# An antibody Fv against a PBP-family phospholipid-binding protein

The target is a PBP-family phospholipid-binding protein from the Terrabacteria group, or possibly one domain of it. Its site consists mostly of loops, with a few helix and strand residues. All structures and binding effects described here were predicted by computation, and none was measured.

Target sequence: MNISVSLENGLLPDRYGKHAPADAMLDGHPCVSFPLSIDDVPEGTRSLALTFLDWDAIPVGGFCWIHWIACNFPAETRCIPENASASGAVPCVQGSNSDWSPLAGSHTDPRIIHRYAGPYPPDKTHDYTLTVYALDCELDLAEGYYLNEFRRAIRGHVLAEASLELPSRA

Starting Fv: VH: QVQLQQSGPGLVKPSQTLSLTCTVAGGSISSERAYWSWIRQPAGKGLEWIGRIYSSGSTGYNPSLKSRVTISVDTSKNQFSLRLSSVTAEDTAVYYCARRYSNLETIGNMIDVWGKGTTVTVSS VL: AIRMTQSPSSLSASVGDRVTITCQASQDIFFVLNWYQQKPGKAPKLLIYVADRLETGVPSRFSGSGFGTDFTFTISSLQPEDIATYYCQQGFNGLVTFGQGTKLEIK

Folding the sequences together gives this model.
Amino acid sequence: MNISVSLENGLLPDRYGKHAPADAMLDGHPCVSFPLSIDDVPEGTRSLALTFLDWDAIPVGGFCWIHWIACNFPAETRCIPENASASGAVPCVQGSNSDWSPLAGSHTDPRIIHRYAGPYPPDKTHDYTLTVYALDCELDLAEGYYLNEFRRAIRGHVLAEASLELPSRA
Amino acid sequence: QVQLQQSGPGLVKPSQTLSLTCTVAGGSISSERAYWSWIRQPAGKGLEWIGRIYSSGSTGYNPSLKSRVTISVDTSKNQFSLRLSSVTAEDTAVYYCARRYSNLETIGNMIDVWGKGTTVTVSS
Amino acid sequence: AIRMTQSPSSLSASVGDRVTITCQASQDIFFVLNWYQQKPGKAPKLLIYVADRLETGVPSRFSGSGFGTDFTFTISSLQPEDIATYYCQQGFNGLVTFGQGTKLEIK
């Protein structure tokens, strides 16, 4: 299984991150998700899922930052278009990102905390890790699910996974 | 680099509405990850958070003031405003507009930019 | 609402002294606590954020520590320009509460 995301000069385009124009921001959160392509999906796949994480946030704030988690994409999905997180262009179930946290000011708007919340690195270019999972089942998860629930639900069900590092500038 | 410029009257009569405006320079309300906030300080006393607004218009208020407070934003003018209704002498204070900003992937909720303050006296 | 209790309310110290101010939250706020300095007639200035990190340009004689409910602010060697009122502020759950302040004077 292979995944691809178009980069500009080796970086995630500004539209999807910290330097997005005002029409791609919601309360200063980049709210337009990047498009991606998925190829060579294994036979037996029943659903697709993704995680989008910032491990480079650990030296800055002490934690990996969750930017986007989504599951139960249709198994035939090969393109997730721009703004799919907000628009619902591809059916899926979306979980809680780290902006839910009381440490992050407890944002309550589901359009922020249960969706793609784009890169916002405070100090330097961070590598944001996109992982796509091909699963042999659909997951019994509800909107606002947490990453730990996802990790338990996929045990023994992962047919393939693929990862990309998507650098985003400060 | 962000600077906050306050405007509004320094004298308000009892029972009237206090109205203050803050203009953001060197940055944009619609594109910055920030709460746009109001804080006040009576003479010789501590700081009291009044509330905040996001660029979307989403507000949060101090529960003790909530029934009298309205904070609004005008992104086209790069301004946010405070209205405090039914004022009394106890509302006499220095009023600050302020920015909450996080440089840790949105944690901390610290107030890093302050306006110079507007002294407001409530007197007949 | 989260209450912040700051101690002492005032103190006097000599130049060169170590000064300690404490702040106690009414519930667990993890490390979401900030410290401000306010000089007479001026707006507050952020010194320390998330309990123990110095804001850019703040002298190293200032430090903070704590986690949970109990927080400490320290000036390792008091300077004449450190005369001010100091405030702690919690930011947990997107609400803001200040401590009542500590007025620091030179003997």

Numbering is sequential along each chain. Binder residues carry VH or VL, and unprefixed residues belong to the target.

At the start, VH Glu105 of CDR-H3 reached into a pocket formed by Asp54, Trp65, His67, Tyr120 and Tyr128. CDR-H1 and CDR-H2 met the rim around Asp27, while VL gathered around Pro102 and Leu103. Each mutant was built on the working design, the best so far, and compared with it.

## CDR-H3 and the outer rim

The VH Ile107→Pro/VL Val32→Thr mutant was predicted to engage the target less strongly than the working design. Both positions still lay against Leu103, the proline also reached Gly61, and VH Leu104 gained contacts. The contacts therefore did not explain the loss, though a polar threonine may suit Leu103 less well than valine.

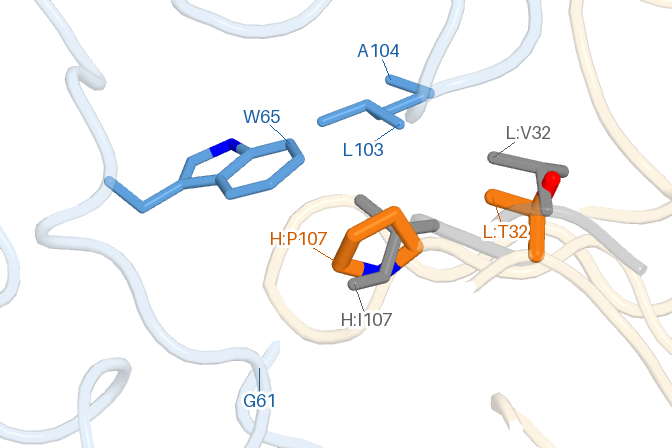
VH Ile107→Pro/VL Val32→Thr near Gly61, Trp65, Leu103 and Ala104, with old side chains gray, new ones orange and target residues blue. The close-ups each come from a single predicted structure, whose polar contacts are dashed; only those that persist from model to model count as bonds in the text.

VH Ser30→Ile/Ser55→Arg was dropped, with far worse predicted binding. The serines had grazed Ala22 and Met25, and Asp27 and Gly28, respectively. The mutant could not be placed reliably on the target, so crowding by the larger side chains was only a guess.

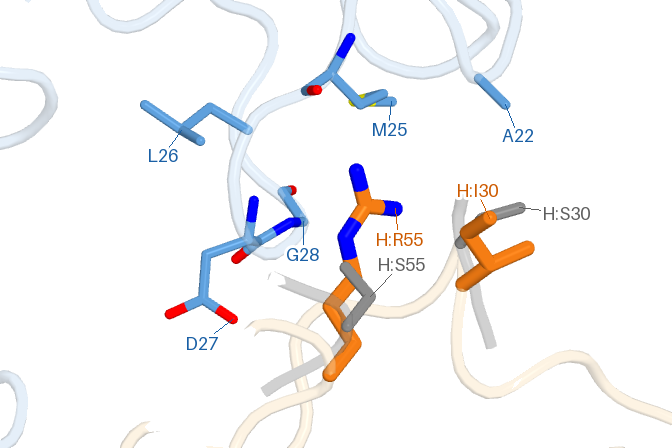
VH Ser30→Ile/Ser55→Arg beside Ala22, Met25, Leu26, Asp27 and Gly28.

VH Glu105→Tyr/Ile107→Pro was about neutral for predicted binding and was not kept. The glutamate had hydrogen-bonded to His67, Tyr128 and the Tyr120 backbone, despite lying near the like-charged Asp54. Tyrosine gave up those bonds, bonded to Asp54 and rested against Ala57, Val60, Pro121, Pro122 and His126. The proline touched Leu103 and Ala104. Gains and losses may have cancelled.

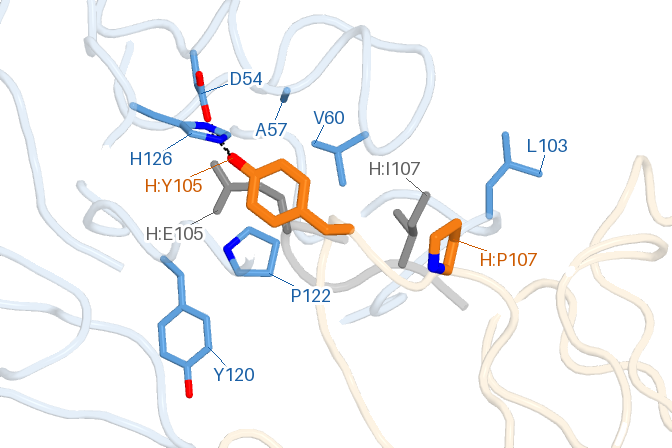
VH Glu105→Tyr/Ile107→Pro with Asp54, Ala57, Val60, Leu103, Tyr120, Pro122 and His126.

## Around the Pro102–His107 loop

Under VH Glu32→Gly/Tyr35→Thr, predicted affinity went down. VH position 32 remained at the fringe of Asp27, Gly28 and Tyr120. The threonine made no lasting contact, whereas tyrosine had bonded to the Gly105 backbone. Lost aromatic bulk or a more flexible CDR-H1 could have been responsible.

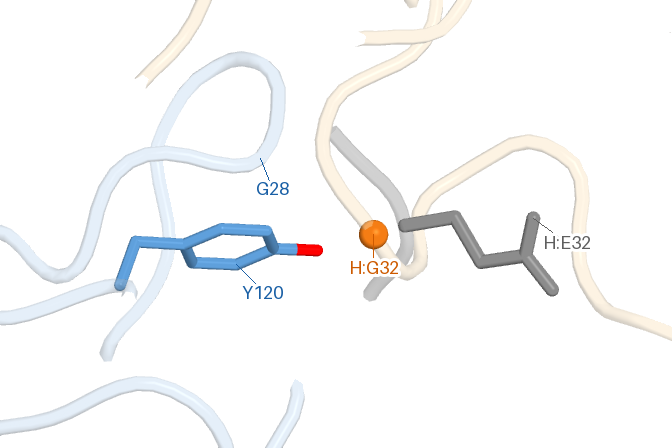
VH Glu32→Gly near Gly28 and Tyr120.

Taken as a whole, VH Thr106→Val/VL Phe92→Thr was expected to bind less tightly than the working design. Valine only brushed Trp65, where threonine had sat snugly. The VL phenylalanine had covered Pro102 and Leu103, but its replacement scarcely reached Pro102, and neighbouring VL Asn93 lost its bonds to Pro102 and Ser106. The ring plausibly helped seat CDR-L3 on this nonpolar patch.

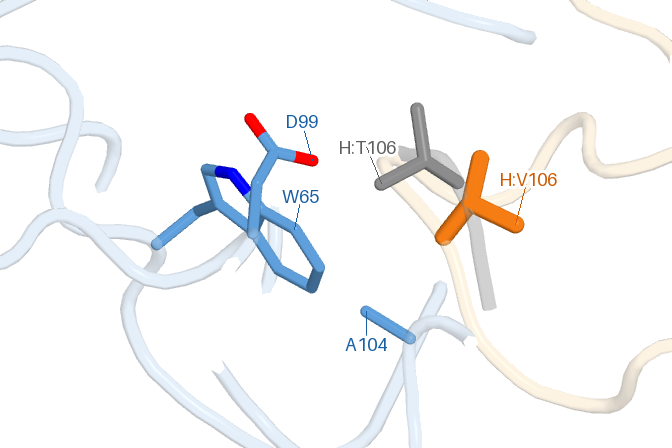
VH Thr106→Val with Trp65, Asp99 and Ala104.

The VH Tyr35→Phe/VL Phe31→Met mutant engaged the target about as strongly as the working design in the prediction, and was set aside. Removing the hydroxyl cost the Gly105 bond, while methionine, like the ring before it, only skimmed Phe63. VH Asn109 gained a bond to Ala104, and VL Gly94 replaced VL Asn93 in bonding to Ser106. The Gly105 bond thus seemed replaceable.

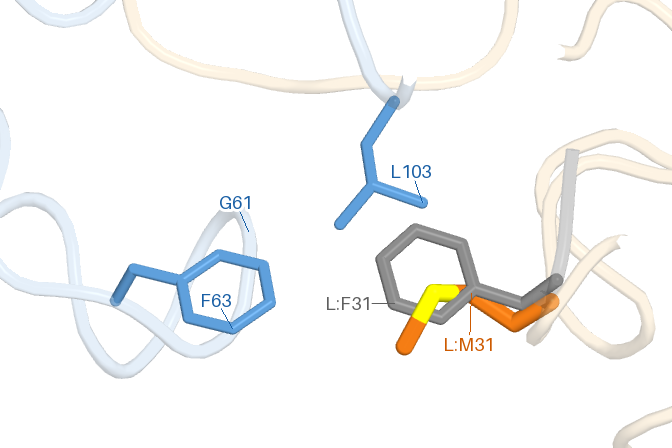
VL Phe31→Met near Gly61, Phe63 and Leu103.

VH Tyr54→Thr/VL Gly94→Asp was dropped for weaker predicted binding. Threonine added a hydrogen bond to Asp27 but left His107, which VH Tyr35 picked up. The aspartate remained marginal to Gly105 and Ser106, yet VL Asn93 lost its bonds and VL Val32 left Leu103. Replacing the flexible glycine may have unsettled VL's grip.

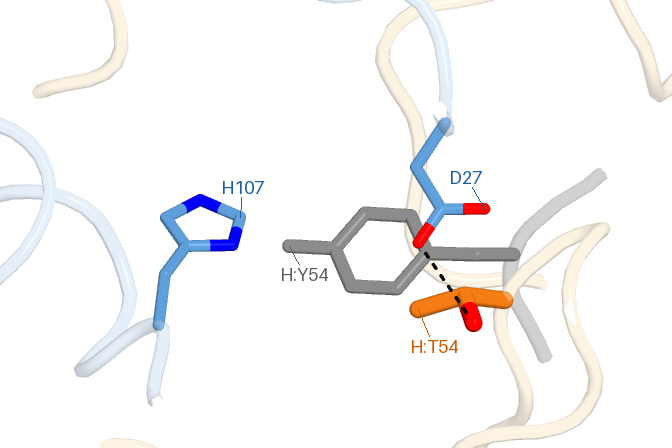
VH Tyr54→Thr beside Asp27 and His107.

## CDR-H3 and the Tyr120 pocket

VH Ser102→Val/Leu104→Pro was a large gain for predicted binding and became the working design. Valine met Gly105, where serine had made no stable contact. Proline lay against Tyr120 and Pro122, whereas leucine had touched Val60. VH Thr106 took over Val60, VH Ile107 reached Phe63 and VH Asn109 bonded to the Ala104 backbone, although VL Asn93 lost Ser106. Proline restricts the backbone and fits well against aromatic rings, so the pair may have settled the loop into a better shape. Neither mutation was tested alone.

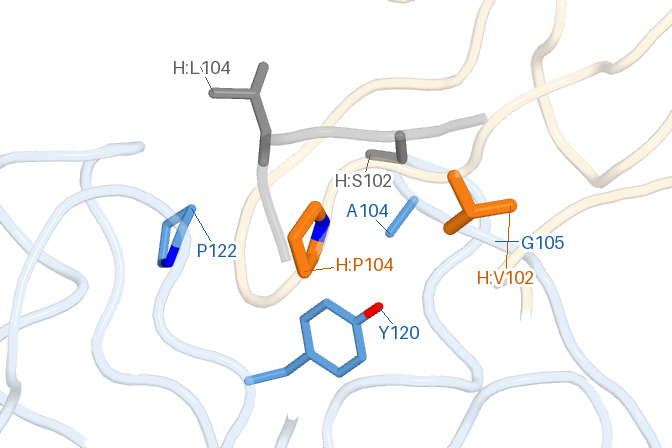
VH Ser102→Val/Leu104→Pro with Ala104, Gly105, Tyr120 and Pro122, the old binder overlaid on the new pose.

Under VH Ser31→Arg/Glu105→Tyr, computed affinity fell. Arginine reached Ala22 and bonded to the Ala20 backbone, beyond the serine's light touch on Gly28 and Tyr120. Tyrosine kept the His67 and Tyr128 bonds but lost the one to the Tyr120 backbone. VH Pro104 left Pro122 and VH Thr106 left Val60, both now touched by the tyrosine, suggesting that it displaced its neighbours.

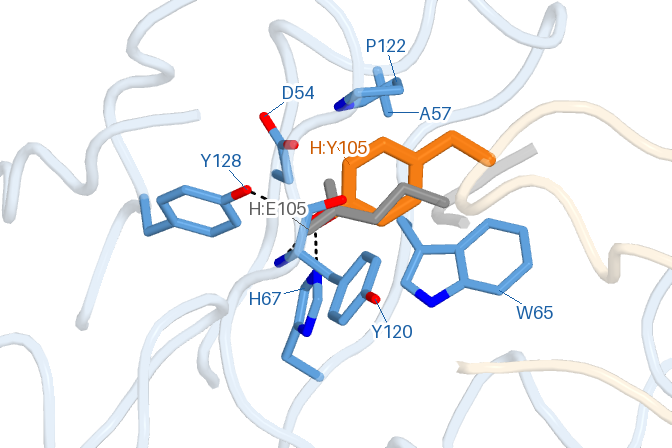
VH Glu105→Tyr among Asp54, Ala57, Trp65, His67, Tyr120, Pro122 and Tyr128.

VH Glu105→Tyr/Thr106→Ser was predicted to bind less tightly than the working design. Tyrosine bonded to Asp54, His67 and Tyr128, but serine, lacking threonine's methyl, no longer held Val60. VH Val102 and VH Pro104 lost Gly105 and Pro122, respectively, and the backbone bond between VH Gly108 and Leu103 disappeared. A fuller pocket apparently did not make up for a looser loop.

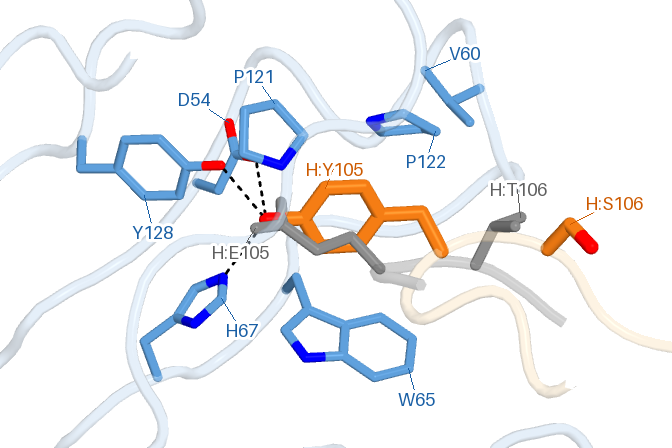
VH Glu105→Tyr/Thr106→Ser with Asp54, Val60, Trp65, His67, Pro121, Pro122 and Tyr128.

The VH Glu105→Tyr/Asn109→Gln mutant was modelled as engaging the target less strongly than the working design. Tyrosine preserved the glutamate's hydrogen bonds and added Asp54, while glutamine kept the Ala104 bond and added Ser106. Against these gains, VH Val102 again lost Gly105 and VH Pro104 lost Pro122.

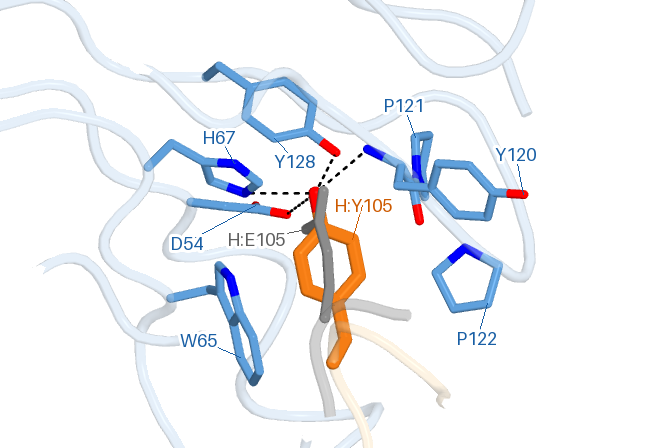
VH Glu105→Tyr among Asp54, Trp65, His67, Tyr120, Pro121, Pro122 and Tyr128.

## The VH loops from rim to pocket

VH Ser31→Arg/Asn109→Gln was a keeper, with better predicted binding, and became the working design. Arginine again touched Ala22 and bonded to the Ala20 backbone. Glutamine bonded to the Gly105 backbone as well as to Ala104. These longer side chains, suited to reaching exposed backbone, apparently outweighed the lost contacts of VH Val102 with Gly105 and VH Gly108 with Leu103. Each had lost ground when paired with VH Glu105→Tyr, which implicated the tyrosine in those results.

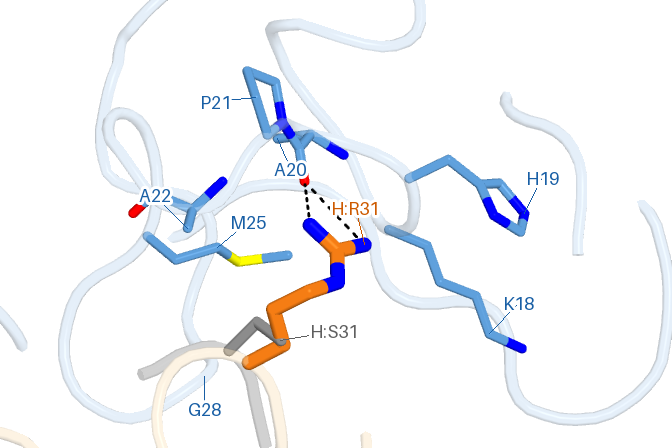
VH Ser31→Arg beside Lys18, His19, Ala20, Pro21, Ala22, Met25 and Gly28.

VH Ser28→Pro/Glu105→Tyr was a loss for predicted binding. VH position 28 had no persistent target contact before or after. Tyrosine bonded to Asp54, His67 and Tyr128 but not to the Tyr120 backbone, and VH Pro104 again lost Pro122. Crowding was plausible, though proline could also have reshaped CDR-H1.

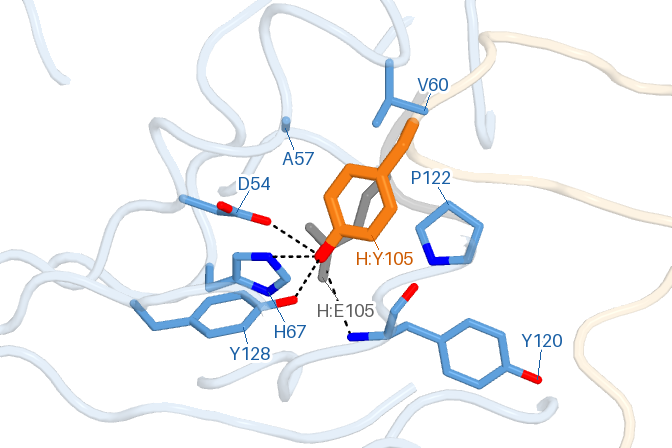
VH Glu105→Tyr with Asp54, Ala57, Val60, His67, Tyr120, Pro122 and Tyr128.

Under VH Tyr54→Ser/Glu105→Tyr, expected affinity dropped sharply. Serine bonded to Asp27 but abandoned His107, as threonine had. The pocket tyrosine again traded the Tyr120 backbone bond for Asp54. VH Pro104 lost Pro122, VH Thr106 lost Val60 and VH Gln109 lost Ala104, so both rim and loop appeared weakened.

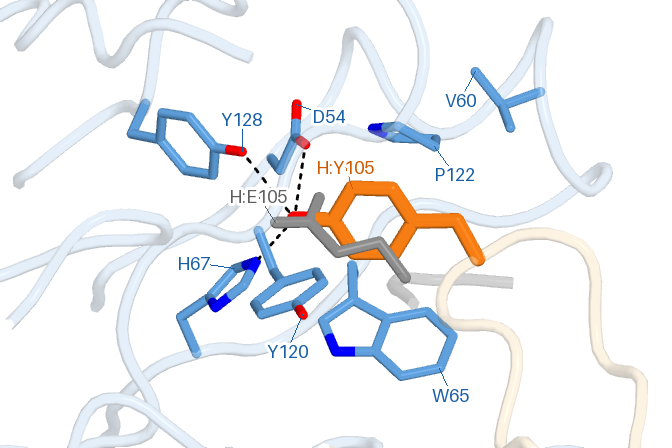
VH Glu105→Tyr with Asp54, Val60, Trp65, His67, Tyr120, Pro122 and Tyr128.

VH Ser58→Thr/Glu105→Tyr was predicted to bind far less tightly than the working design. Neither residue at VH position 58 held the target. Tyrosine retained the glutamate's bonds and added Asp54, VH Gly108 regained its Leu103 bond, and VL Phe31 lost its contact with Leu103. These changes did not account for so large a drop.

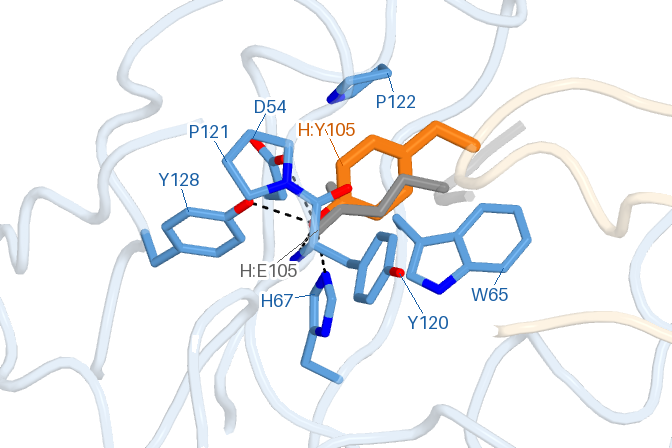
VH Glu105→Tyr among Asp54, Trp65, His67, Tyr120, Pro121, Pro122 and Tyr128.

## The whole interface

The best design carried VH Ser31→Arg/Ser102→Val/Leu104→Pro/Asn109→Gln, with VL unchanged. It was predicted to bind far better than the start, with a confidently modelled interface.

Final Fv: VH: QVQLQQSGPGLVKPSQTLSLTCTVAGGSISRERAYWSWIRQPAGKGLEWIGRIYSSGSTGYNPSLKSRVTISVDTSKNQFSLRLSSVTAEDTAVYYCARRYVNPETIGQMIDVWGKGTTVTVSS VL: AIRMTQSPSSLSASVGDRVTITCQASQDIFFVLNWYQQKPGKAPKLLIYVADRLETGVPSRFSGSGFGTDFTFTISSLQPEDIATYYCQQGFNGLVTFGQGTKLEIK

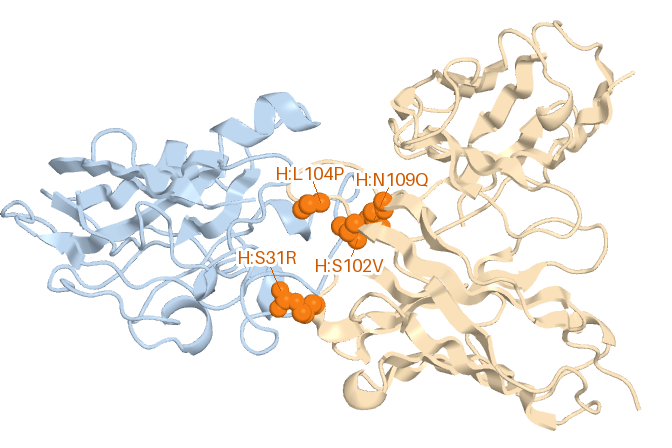
The final complex, with the target pale blue, the binder pale orange and side chains that differ from the start as orange spheres.

## What this target wants

In the pocket, the predictions favor glutamate at VH 105, bonding to His67, Tyr128 and the Tyr120 backbone despite the nearby Asp54. Around it they favor compact side chains: VH Pro104 against Tyr120 and Pro122, introduced together with VH Val102, then VH Thr106 on Val60 and VH Ile107 on Phe63.

Pro102 and Leu103 appear to want nonpolar cover from VL Phe30, Phe31, Val32 and Phe92. Exposed backbone suits long hydrogen-bond donors, with VH Arg31 at Ala20 and VH Gln109 at Ala104 and Gly105 favored as a pair. On the rim, the final model had VH Tyr54 spanning Asp27 and His107, VH Ser55 and Ser56 bonding to Asp27, and VH Arg33 forming a salt bridge with Asp99.

The predictions argue against tyrosine at VH 105, which was neutral in one early pairing and lost ground in every mutant carrying VH Pro104, however well it filled the pocket. They also disfavor small polar replacements for VH Tyr35, VH Tyr54 and VL Phe92, aspartate at VL 94, and enlarging VH Ser30 and Ser55 together. All these warnings came from paired mutations, so each position's share remained uncertain.